# Substitutions in a helical minibinder against an ATP synthase delta subunit

Target, the F0F1-type ATP synthase delta subunit from Candidatus Curtissbacteria (possibly a single domain): MNSKKQQQKIAKFLFKKSLDQEGTVNAKNVQKVLKEIVARKPPQLLHILKIYKKITETALAKEQIIIESAQKTANFKKLEAKLQERTGAKRIIFKINPSIVLGTKITHGDRIWDNTLEGKLKRLTIND

Starting design, a 76-residue minibinder: MSKKKSKKSEESEAERARAAFLIFEMAIELLAEVPGDEEKAEKIRKIMREALKELEKKTPKSLKKFMEAMKKIVKS

Co-folded model of the target and the binder:
Amino acid sequence: MNSKKQQQKIAKFLFKKSLDQEGTVNAKNVQKVLKEIVARKPPQLLHILKIYKKITETALAKEQIIIESAQKTANFKKLEAKLQERTGAKRIIFKINPSIVLGTKITHGDRIWDNTLEGKLKRLTIND
Amino acid sequence: MSKKKSKKSEESEAERARAAFLIFEMAIELLAEVPGDEEKAEKIRKIMREALKELEKKTPKSLKKFMEAMKKIVKS
């Protein structure tokens, strides 16, 4: 029986094996790692895989910057270059989000820079 | 030595990684629903391997058929 700490150690090892030489998640390596660990049938395989998936998804989120707004704005190229340089992100994804009334929302990893009207109103109404 | 990656190629790589996790998670969850039935278990594993081979060639648009096939084996 694997403890939760041991499951995390195994999942981190699997994640490290999923990276290419540049430290970027490589889909072929992920598949190879998944095939190998499933074939070994370790105890609590599903729990280990869920942790491994979460670590990998976090890493994939850090490889990208998501910019969301109600409409596409001009002159994003300088912003793209600065964001990639400052964060180390590999790609920028623009999404049109009709739920945003005004402003932009930038996501990188677990960090969110929410300069939308909705986000500003939310910060003003925090009572705790 | 330089490598050039298009924006779509890197986005496809991330989608393939996520799809691989989807395939394995589904297969393992369904395998837990057929304990002791090695015939069904091997059929599920075979479909999982086929889905992964298709993923190496394509984006994950066609994964639905593999997931439905695995579910059918559990319900049969």

The site was largely helical, with hydrophobic target residues such as L34, V38, L46 and L60 lying among the lysines K35, K50 and K53. The binder engaged it mainly through its first helix, from E13 and A17 beside target A27 to I28 and E29 beside target L46. All structures and binding effects described here were inferred by computation, and none was observed experimentally.

Each round altered the current lead, initially the starting design, and was compared with it. Substitutions always refer to binder positions.

## Round 1: E29A

E29, on the first helix, rested against target L46. The alanine variant scored below the starting design and was dropped. A29 only grazed L46, suggesting that the longer side chain had supplied useful packing. Although glutamate ends in a charge, its methylene groups can cover part of a leucine.

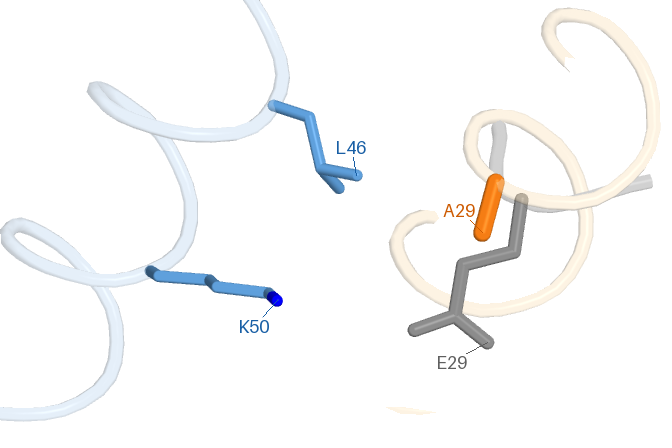
E29A near target L46 and K50, with the old side chain in gray, the new one in orange and target residues in blue. Throughout, dashed lines are the polar contacts of just the one model drawn; the description keeps to bonds found in a majority of the models.

## Round 2: F21M

F21 sat midway along the first helix, contacting target V30, L34, Y52, K53 and T56. Methionine outperformed it in silico, and the variant became the current lead.

M21 kept the contacts with target Y52, K53 and T56 but no longer reached V30 or L34. Binder E25 also gained a salt bridge to target K50. A flexible hydrophobic chain may have fitted this surface more easily than a rigid ring, allowing neighboring residues to settle favorably even though position 21 itself touched less of the target.

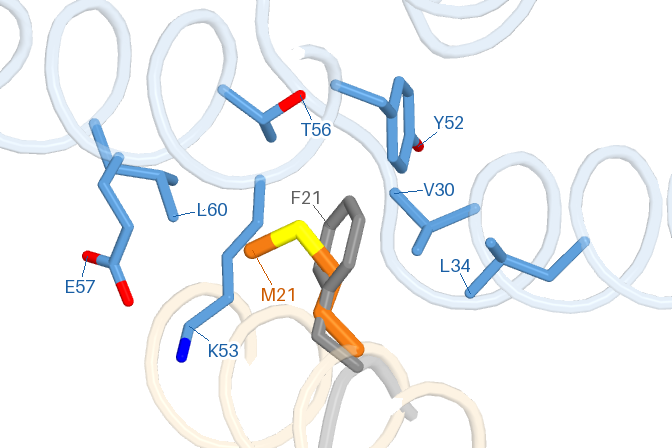
F21M with target V30, L34, Y52, K53, T56, E57 and L60.

## Round 3: E13L

E13 lay against target A27 and formed a hydrogen bond to its backbone. Leucine was predicted to be strongly deleterious, and the F21M design remained the lead. The complex could no longer be modelled with confidence. Leucine has no polar side-chain atoms, so the likely cost was a hydrogen bond that helped to locate this end of the helix.

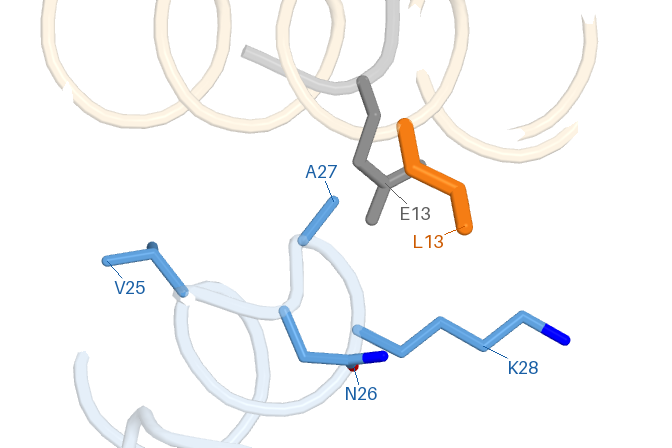
E13L with target V25, N26, A27 and K28.

## Round 4: E13L/E29W

This round paired the same substitution at E13, the partner of the target A27 backbone, with tryptophan at position 29. In the current lead, E29 contacted target L46 and formed a salt bridge with target K50.

The variant scored far below the lead and was discarded. No reliable binding arrangement emerged. Because E13L had been similarly damaging alone, the result said little about tryptophan, beyond showing that it did not rescue the design.

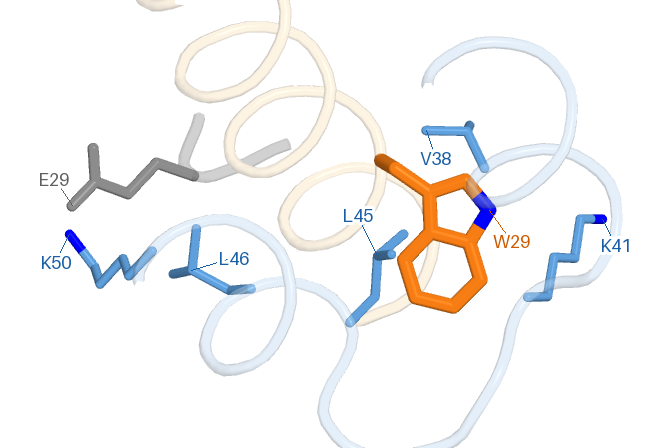
E29W with target V38, K41, L45, L46 and K50, the variant being laid onto the earlier design's pose.

## Round 5: A14F/E29R

A14, on the first helix, made only glancing contact with target L60 and R91, while E29 engaged target L46 and K50. The double substitution underperformed severely in silico and was not retained.

The binder's placement became uncertain. Phenylalanine may have been too bulky for the space at position 14, and arginine would have put a positive charge beside target K50. Neither was tested alone, so their effects could not be separated.

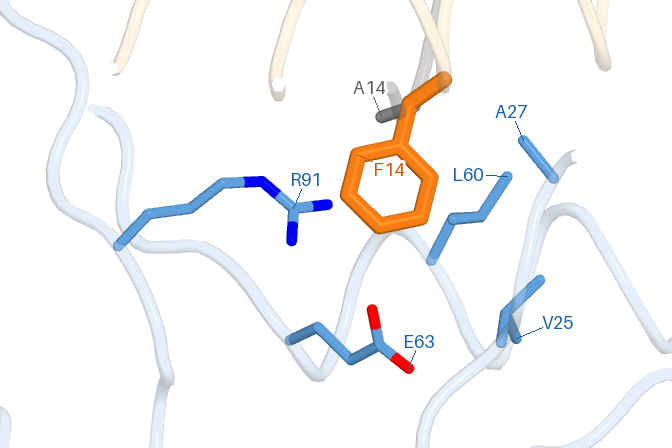
A14F with target V25, A27, L60, E63 and R91.

## Round 6: E13R

The glutamate bonded to the target A27 backbone was next replaced by arginine. This variant fell far below the current lead, which stayed in place. As with leucine, no dependable model of the complex was obtained.

Polarity alone was evidently insufficient. The arginine side chain donates hydrogen bonds but cannot stand in for glutamate as an acceptor, and its length and positive charge may also have been unsuitable near target K28.

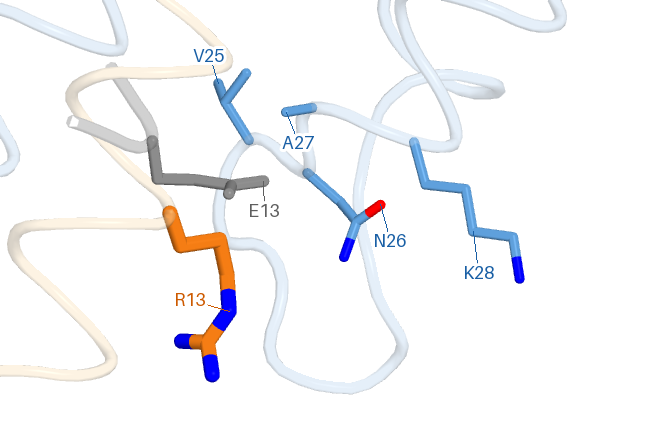
E13R with target V25, N26, A27 and K28.

## Round 7: A32E/E50Q

Neither A32, on the first helix, nor E50, on the second, had a persistent contact with the target. Together the substitutions were predicted to be beneficial, and F21M/A32E/E50Q became the current lead.

E32 now reached target L46, extending the interface along the helix, whereas Q50 remained out of contact. The added packing offered the more direct explanation, and an acidic residue was plausible near a lysine-rich surface. An indirect contribution from E50Q could not be excluded, since the two were introduced together.

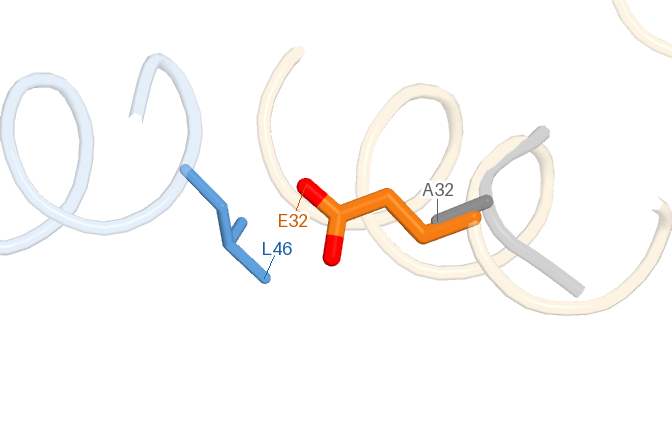
A32E with target L46.

## Round 8: A17L/R49L

A17 sat against target A27, one helical turn from binder E13. R49, on the second helix, had no sustained target contact. Placing leucine at both positions gave a score far below the current lead, and the pair was rejected.

The prediction did not settle on a trustworthy complex. Crowding at position 17 was a plausible cause, although this round alone could not distinguish it from an effect of R49L on the binder itself.

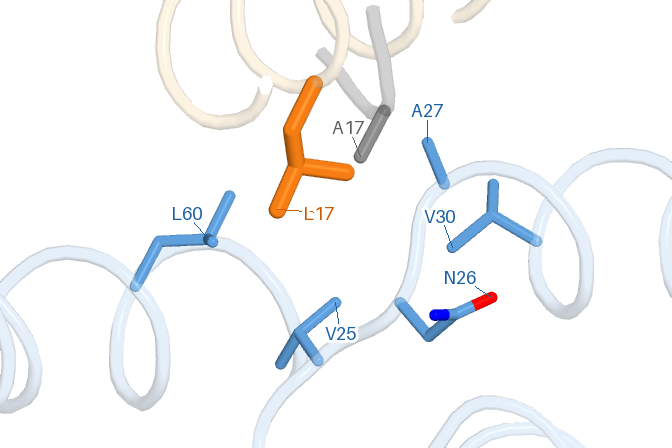
A17L with target V25, N26, A27, V30 and L60.

## Round 9: A17L

The alanine facing target A27 was then replaced on its own. The variant underperformed the lead by a wide margin in silico and was set aside.

L17 contacted target V25, V30 and L60 as well as A27, but the binder shifted. The E13 hydrogen bond to the target A27 backbone disappeared, as did the contacts of binder E11 with target I93 and binder R18 with target L60. Binder M21 and F24 picked up target E57 and L49, respectively, while binder E25 moved close to the like charge of E57. The larger residue appeared to act as a wedge, gaining local packing at the expense of the overall fit.

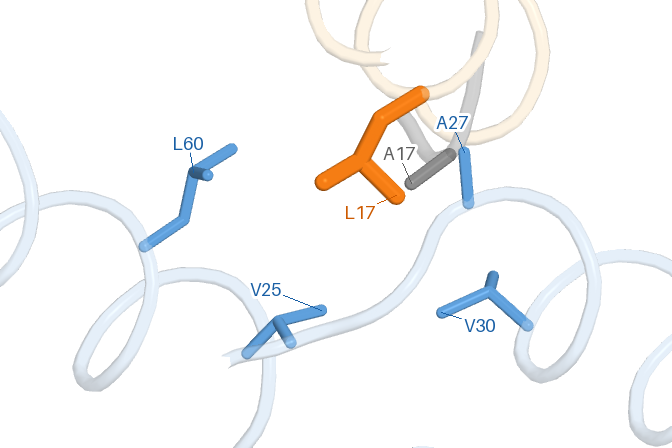
A17L with target V25, A27, V30 and L60.

## Round 10: E56V

E56, on the second helix, brushed target Q31. Valine was predicted to be deleterious, so the lead was unchanged. V56 had no stable target contact, but the loss of so marginal an interaction hardly explained the result. Valine's lower helix propensity, or the removal of a negative charge near a basic target, may have contributed.

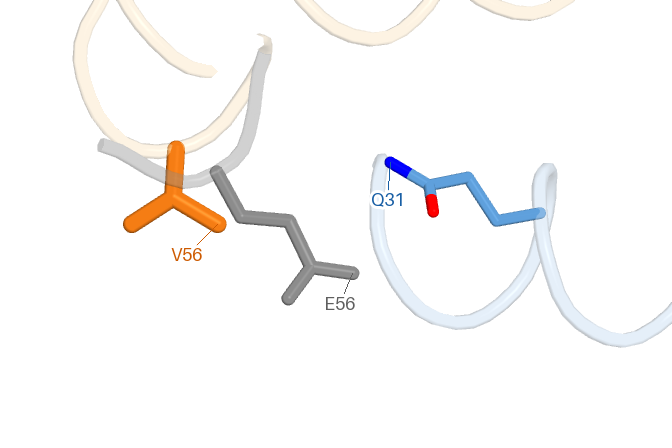
E56V with target Q31.

## Round 11: E10Q/E56V

E10, early in the first helix, lay at the fringe of target K90 and R91, and E56 lightly touched target Q31. The combination scored below the current lead and was not kept.

Both new residues retained those faint contacts, and binder L52 gained contact with target Q31. The contacts therefore did not account for the decline. E56V had already been unfavorable alone, leaving the effect of E10Q unresolved.

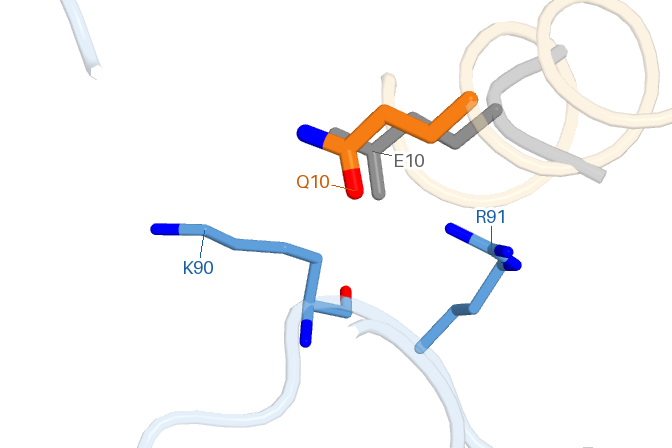
E10Q with target K90 and R91.

## Round 12: R18E/L31A

R18 lay against target L60, close to the like-charged target R91. L31, also on the first helix, made no lasting target contact. The pair was predicted to be highly deleterious and was abandoned.

No binding mode could be assigned with confidence. Charge reversal might have been expected to relieve repulsion from R91, but it also shortened the side chain covering L60 and placed an acid near target E57. L31A could separately have weakened the binder's internal packing.

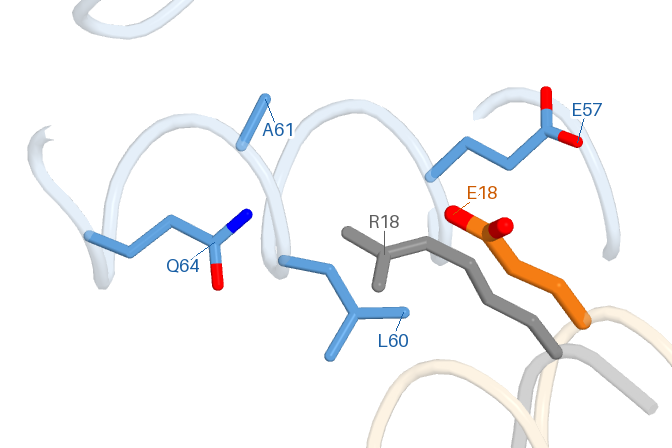
R18E with target E57, L60, A61 and Q64.

## Round 13: A17L/E56V

Here A17, which faced target A27, was substituted along with E56, at the edge of target Q31. The variant scored far below the lead, and neither change was adopted. The model of the complex was unreliable. Each substitution had been unfavorable alone, and the size of the decline was consistent with the crowding inferred for L17.

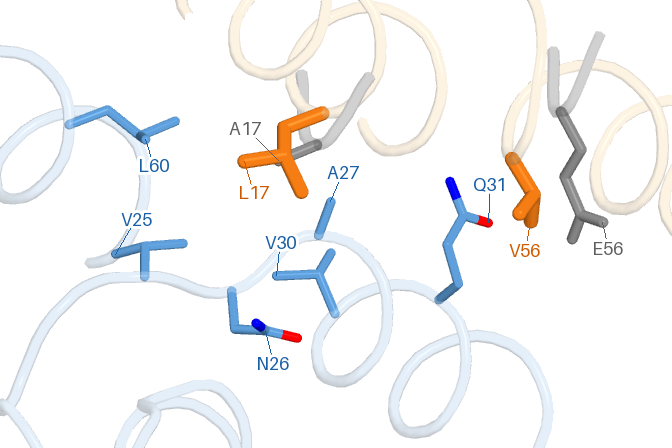
A17L/E56V with target V25, N26, A27, V30, Q31 and L60.

## Round 14: A14I/E32Q

A14 only skirted target L60 and R91, while E32 contacted target L46. This variant underperformed the current lead in silico and was not carried forward.

I14 packed against both L60 and R91, and Q32 preserved the L46 contact. Binder R18 and M21 also reached target E57, with R18 forming a salt bridge. These gains did not explain the lower score. A β-branched residue at position 14 may have strained the helix or its fit, although the lost charge at position 32 could also have mattered.

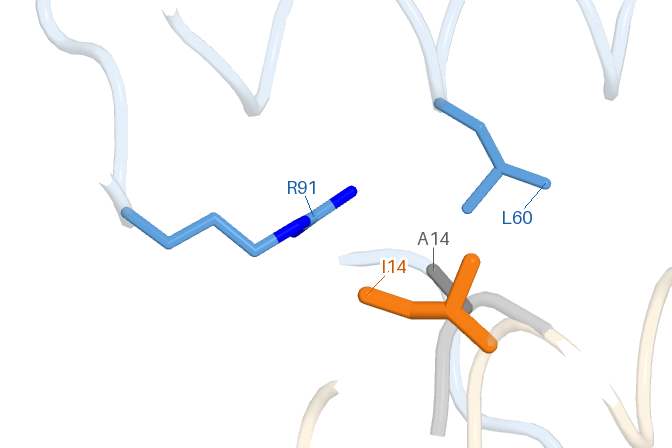
A14I with target L60 and R91.

## Round 15: K53A

Binder K53, on the second helix, had no regular contact with the target. Its replacement was predicted to be neutral, and the lead was retained. A53 likewise stayed clear of the target, consistent with a position that contributed little to the interface.

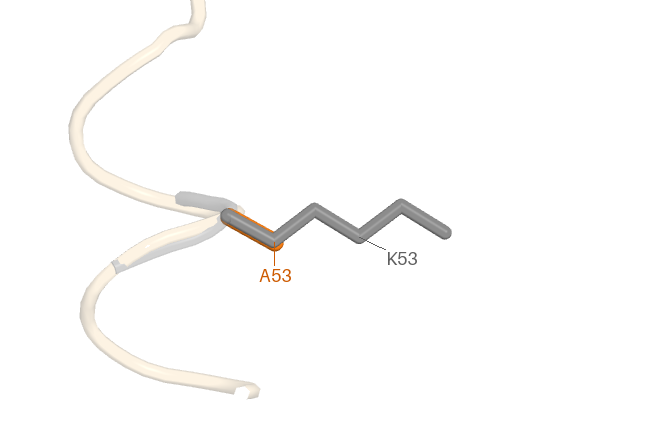
K53A, with no target residue close enough to be drawn.

## Round 16: E13Q/E32Q

E13 contacted target N26 and A27 and hydrogen-bonded to the A27 backbone, while E32 lay against target L46. The double amide variant scored about level with the current lead and did not displace it.

Q13 kept the hydrogen bond, though not the packing, and Q32 still contacted L46. Target Q31 gained contact with binder L52 and lost it with binder A20. Unlike leucine and arginine, glutamine preserves both the reach of glutamate and an acceptor oxygen, which suggested that these mattered more than charge at position 13. The tolerance of E32Q here also pointed tentatively to A14I as the liability in round 14.

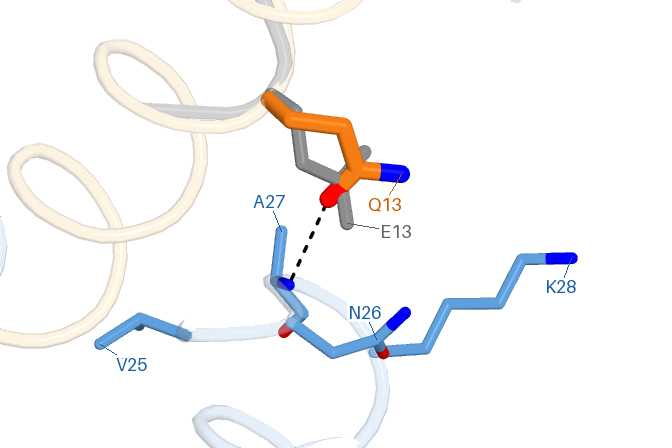
E13Q with target V25, N26, A27 and K28.

## Final design and the preferences of the site

The best design overall carried F21M/A32E/E50Q: MSKKKSKKSEESEAERARAAMLIFEMAIELLEEVPGDEEKAEKIRKIMRQALKELEKKTPKSLKKFMEAMKKIVKS

It scored far above the starting design, and its interface was predicted with confidence.

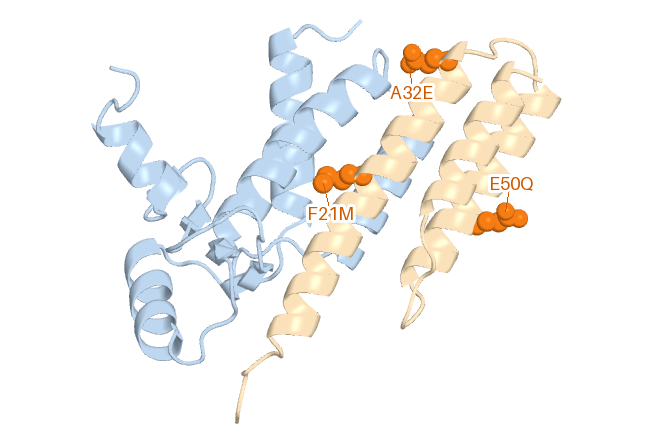
The final complex, with the target in pale blue, the binder in pale orange and side chains that differ from the start as orange spheres.

The predictions favored a binder whose first helix carried the interface through a central hydrophobic stripe. Flexible methionine was preferred to phenylalanine at position 21, against target Y52, K53 and T56. Binder F24 covered target L34, K35 and V38, and I28 covered target V38, L45, L46 and L49, although neither was varied. Long polar side chains at positions 29 and 32 suited the edge by target L46. The final model also held untested salt bridges from binder E25 to target K53 and from binder K7 to target E80.

Near target A27, the predictions favored glutamate or glutamine at position 13 for the backbone hydrogen bond, and small alanine at position 17. They disfavored leucine or arginine at 13, leucine at 17, alanine at 29 and valine at 56. Evidence from paired substitutions argued more tentatively for keeping A14 small and retaining R18 against target L60. Added contacts were not enough in themselves, and the modelled site was best served by side chains that left the helix seated against A27.